Q: A lone histidine sits among glutamates, leucines and an isoleucine on a helical face of a phage head-tail adapter protein. What does this surface want from a 68-residue minibinder?

Target: MMSREVLTERLLEAEIALHKLLTGRSTVSLSHGDSAGNNRSYQYSQASIEQLRTYIIELKSQLGLSTGRRRPVGVRL

Starting binder: SNPSEGDLSDEKRKKFFRILMRMVDSAKALKAQIGSSDRLDRILDEILDLARENLNDDEYEEVKRKAQ

Here is the predicted structure of the unmutated complex.
Amino acid sequence: MMSREVLTERLLEAEIALHKLLTGRSTVSLSHGDSAGNNRSYQYSQASIEQLRTYIIELKSQLGLSTGRRRPVGVRL
Amino acid sequence: SNPSEGDLSDEKRKKFFRILMRMVDSAKALKAQIGSSDRLDRILDEILDLARENLNDDEYEEVKRKAQ
């Protein structure tokens, strides 16, 4: 059974992982001799980032936290 | 390389600083509820690592101070 404390820990861990991927995307280009290869690495990091954002939304939902505002960016009336 | 990221680096850093400060608040609140644990200490260490690698010295020191 996942308590609120466990869910909060998992949320914090997931947010850490997300931001490691975001900052790793910037530092992954340390191999500046191979810009074409770096482009592929960037795309893989973005896919992992989106999967992790979905997981974070699920954790927030289980905690009863707001997962977004009443007006999400992609949807307007 | 794609543009804008170099020019927005300062704004992204400030946003990241606020994010890390909020995460420290959440970790400290949890630590106050359940006490110290290896997992919470690791979470705080990871936040400080992100801060050290991505923030300037003043911002890093503030995150570190808040984490204590």

A: All structures and binding effects here are computed, not measured. Each variant adds binder substitutions to the template, the best design so far, and is compared with it.

Q: What about E5R+L40F+L50F? Binder E5 has no lasting contact, L40 grazes target E9, and L50 rests on target I16, H19 and K20.

A: It is predicted to bind much worse, with no reliable placement. The phenylalanines may crowd the interface, but no substitution is isolated.

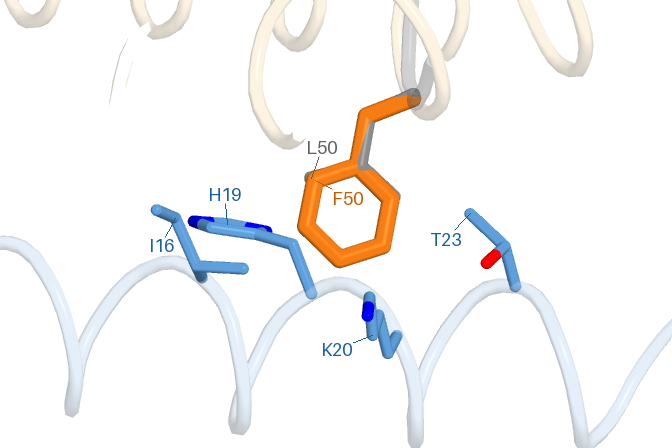
L50F overlaid on the earlier pose, with the old side chain gray, the new orange, and target I16, H19, K20 and T23 blue. Throughout, dashed lines are the polar contacts of just the one model drawn; the text follows the consensus of the predictions, so the two can differ.

Q: And F16T? In the first helix, F16 lies against target H19 and T23.

A: Predicted binding is essentially unchanged, so the template stays. T16 makes no lasting contact, suggesting that the ring adds little overall.

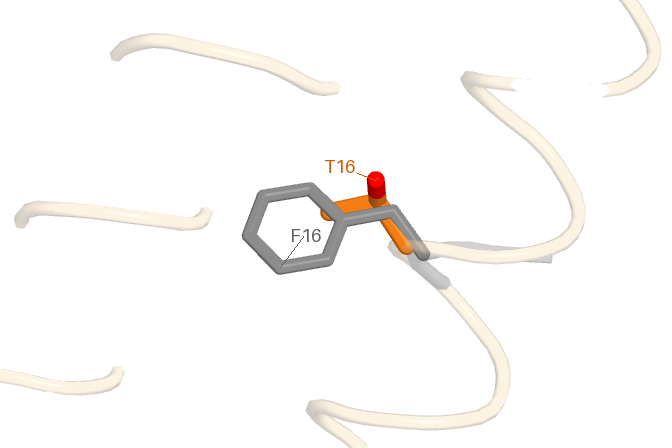
F16T, with the old binder overlaid on the new pose.

Q: E5M+F16A+I47M changes that ring, the binder's free E5, and I47, which touches target I16. What happens?

A: The modelled interaction gets much weaker. Without a dependable pose, contacts cannot explain why.

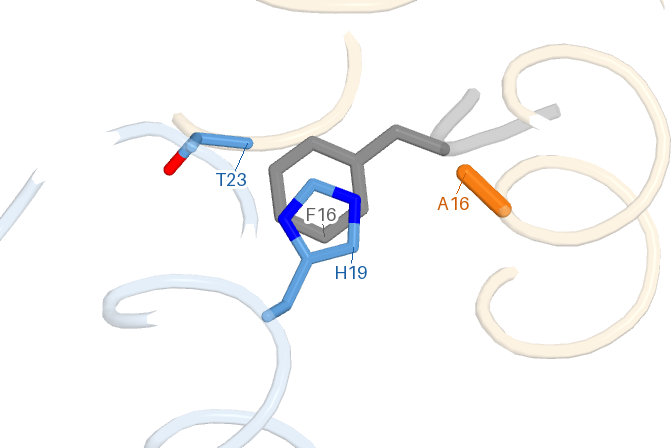
F16A beside target H19 and T23.

Q: How about M23L+I34S+S36D? M23 nestles among target L12, E15 and I16, I34 meets target E5, and loop residue S36 has no partner.

A: This is predicted to diminish binding greatly, leaving the pose uncertain. Disturbed nonpolar packing at binder position 23 or 34 could be responsible.

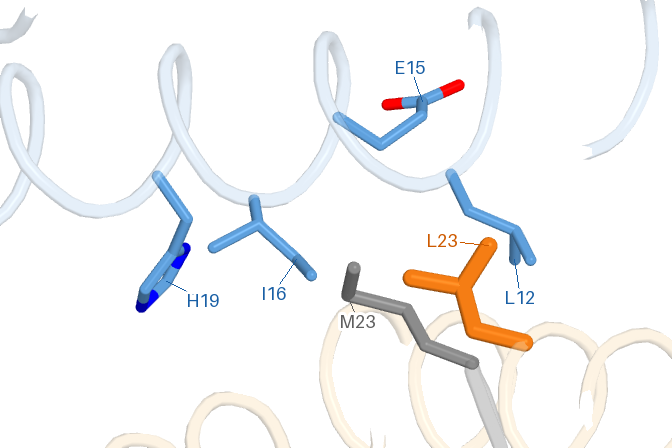
M23L among target L12, E15, I16 and H19.

Q: What if F16M replaces the ring over target H19 and T23?

A: The modelled interaction gets much stronger, and this becomes the template. M16 touches target H19, while binder I43 loses target I16. Methionine may fit better than a rigid ring while reaching farther than threonine, though the contacts hardly explain so large a gain.

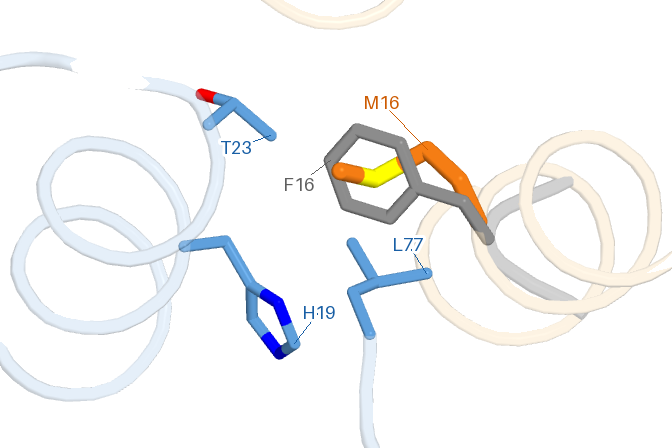
F16M near target H19, T23 and L77, with the old binder overlaid on the new pose.

Q: And I19D+S26M+Q33K, along the same helix? I19 leans on target H19, S26 skims target T8 and L12, and Q33 has no steady partner.

A: Together they are predicted to boost binding, and all join the template. D19 hydrogen-bonds to target H19, M26 settles against target L11 and L12, and K33 forms a salt bridge with target E5. Binder R39 also gains packing against target E9. Each pairing is chemically sensible, but their shares cannot be separated.

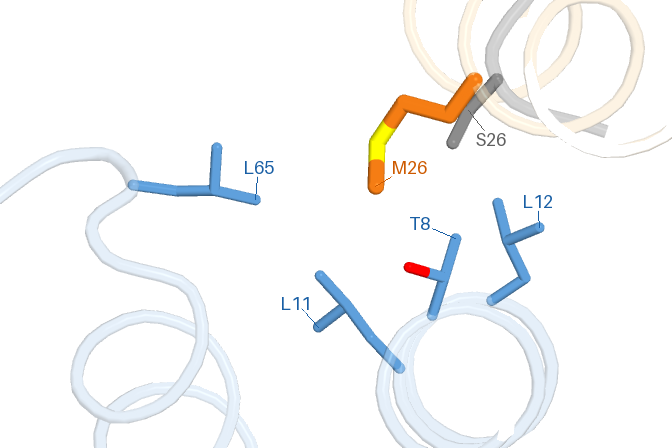
S26M with target T8, L11, L12 and L65.

Q: What does M16S+K33D+N54L do? M16 now touches target H19 and T23, K33 pairs with target E5, and N54 meets target T23.

A: It is predicted to destabilize the complex severely. L54 keeps its contact, but S16 only brushes the histidine, D33 loses the salt bridge, and binder R22 parts from target E15. Lost packing and charge pairing probably add up.

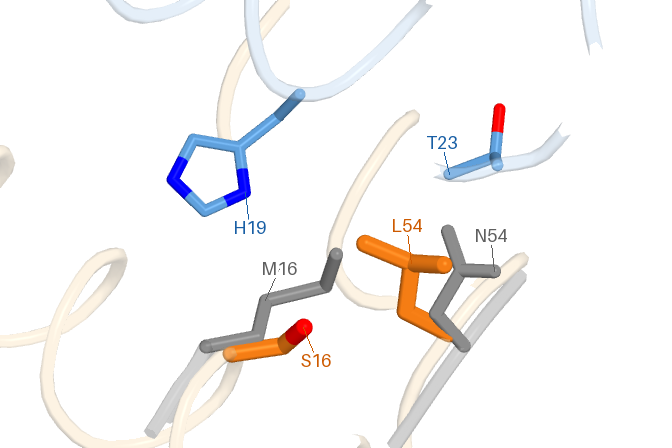
N54L and M16S beside target H19 and T23.

Q: And M23A alone, trimming the side chain among target L12, E15 and I16?

A: The variant is predicted to bind worse. A23 scarcely reaches target L12, and binder R22 again loses its bridge to target E15. Methionine's length likely fills this patch and may steady the neighboring charge pair.

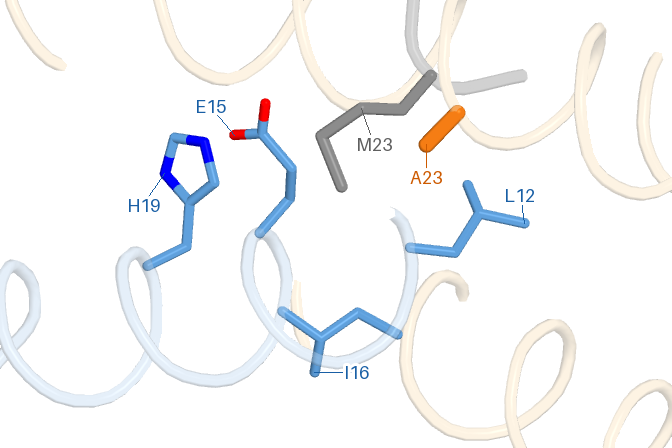
M23A with target L12, E15, I16 and H19.

Q: In S4P+G6S+E46Q, the two loop residues lack partners, while E46 touches target I16 and bridges to K20. How does it fare?

A: The modelled interaction holds about level, and the template stands. Q46 still touches target I16 and hydrogen-bonds to K20, so a neutral polar group may suffice.

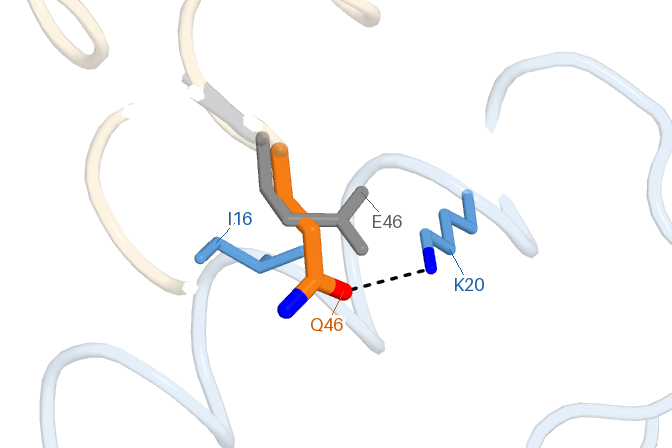
E46Q beside target I16 and K20.

Q: What about M16E+D19E+I43A? M16 contacts target H19 and T23, D19 hydrogen-bonds to that histidine, and I43 covers target E9, L12 and E13.

A: These are predicted to diminish binding. E16 now makes the hydrogen bond, E19 merely touches the histidine, and A43 retains only target L12. Binder M23 and M26 gain contacts, but perhaps too little to replace the nonpolar surface removed.

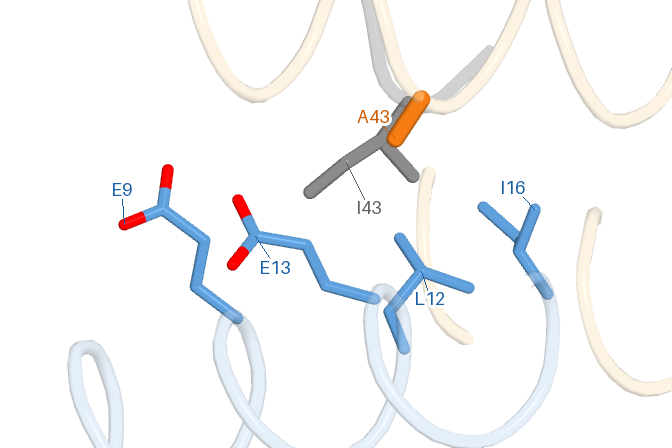
I43A with target E9, L12, E13 and I16.

Q: And K66R, at a third-helix position with no lasting target contact?

A: Predicted binding barely moves, so K66 stays. Arginine keeps the charge and likewise finds no partner.

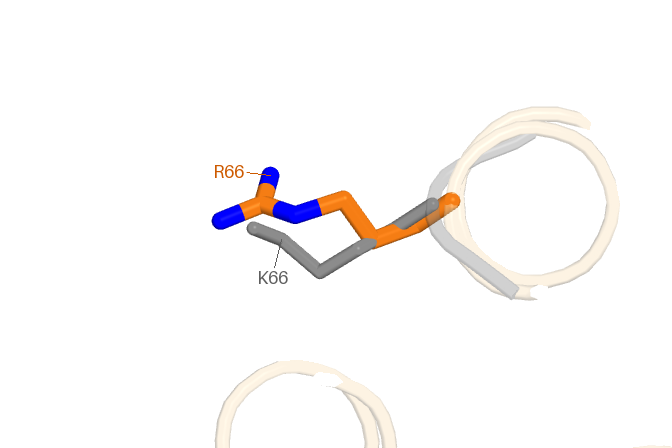
K66R, with no target residue close enough to draw.

Q: D19I+M23L+N54I changes the residues meeting target H19, the patch around L12, and T23. What follows?

A: Much worse binding is predicted, with no trustworthy pose. Isoleucine cannot make aspartate's hydrogen bond, and branched leucine may fit poorly at binder position 23, though M23L is not isolated.

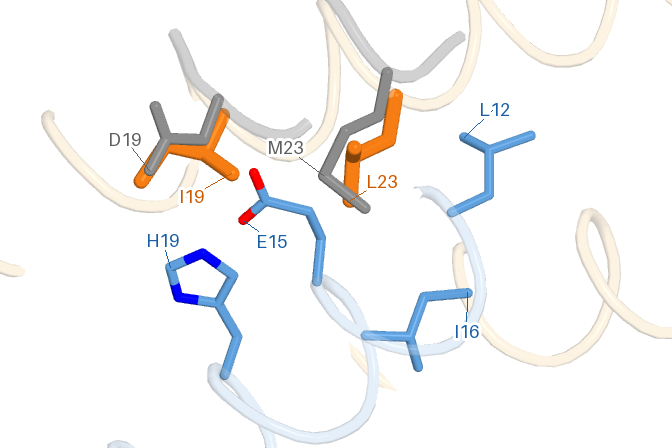
M23L and D19I near target L12, E15, I16 and H19.

Q: How about M16F+L40E+L50F? M16 lies on target H19 and T23, L40 grazes target E9, and L50 spans target I16, H19 and K20.

A: The modelled interaction gets weaker. F16 additionally reaches target L22, F50 trades target I16 for T23, and E40 sits against target E9. Repulsion between those glutamates, or poorly fitting rings, could outweigh the added contacts.

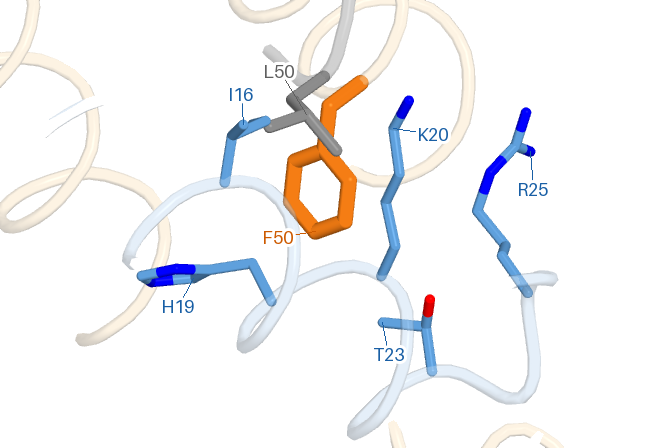
L50F with target I16, H19, K20, T23 and R25.

Q: And D58E, at another third-helix position without a partner?

A: It is predicted to bind about equally and is not kept. The longer acid also makes no steady contact.

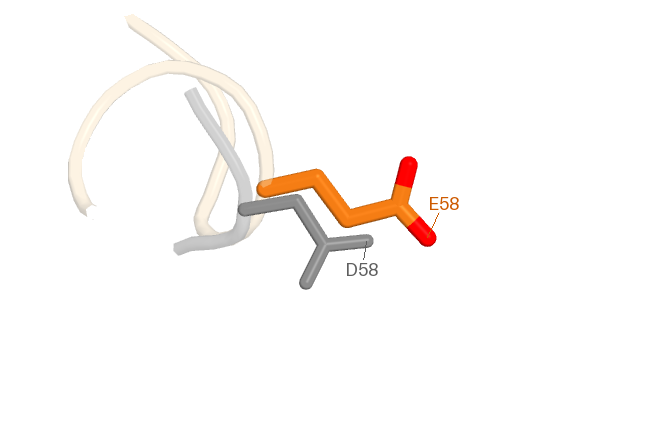
D58E, with no target residue within drawing range.

Q: What about E46V+L50A+N54S? These second-helix residues together cover target I16, H19, K20 and T23.

A: The set is predicted to destabilize the complex greatly, and no reliable pose emerges. Smaller side chains probably give up packing, and valine cannot pair with target K20.

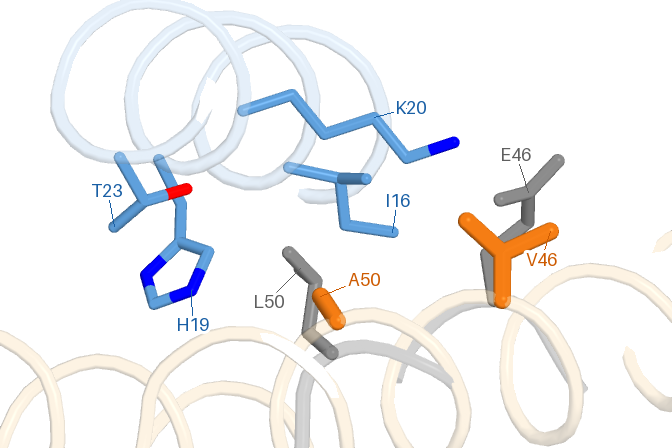
L50A and E46V near target I16, H19, K20 and T23.

Q: And E46D+I47V+L50V? All three touch target I16, with E46 also bridging to target K20 and L50 reaching target H19 and K20.

A: This variant is predicted to bind worse. D46 keeps the bridge and V47 its contact, but V50 reaches only target I16, and binder M26 loses target L11. Shortening L50 is a plausible cause, apparently not offset by a new hydrogen bond from binder S37 to target E9.

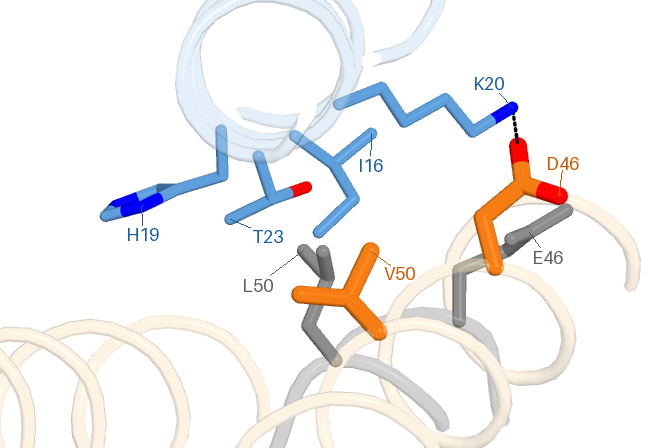
L50V and E46D beside target I16, H19, K20 and T23.

Q: Which design comes out best overall?

A: The template carrying F16M+I19D+S26M+Q33K, which has a confidently modelled interface and is predicted to bind much better than the start.

Final binder: SNPSEGDLSDEKRKKMFRDLMRMVDMAKALKAKIGSSDRLDRILDEILDLARENLNDDEYEEVKRKAQ

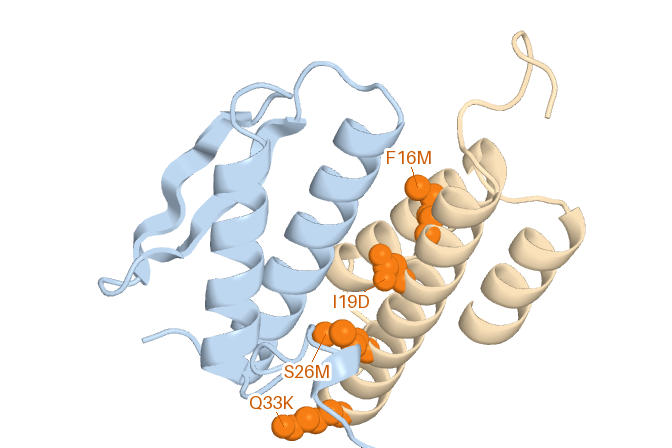
The final complex, with the target pale blue, the binder pale orange, and side chains that differ from the start as orange spheres.

Q: So what does this target want from a binder?

A: The predictions favor flexible nonpolar side chains along its helix, bordered by polar partners. The clearest cases are binder M16, beside target H19, and M23, over target L12 and I16. Combined substitutions also support binder M26, I43 and L50 for packing, D19 for a hydrogen bond to the histidine, and K33 opposite target E5. Binder R22 and R39 pair with other target glutamates, while position 46 appears to accept an acid or an amide facing target K20.

The predictions disfavor shrinking M23 and, less certainly, shrinking I43 or L50, placing leucine at binder position 23 or a ring at 50, and setting acids opposite target E5 or E9.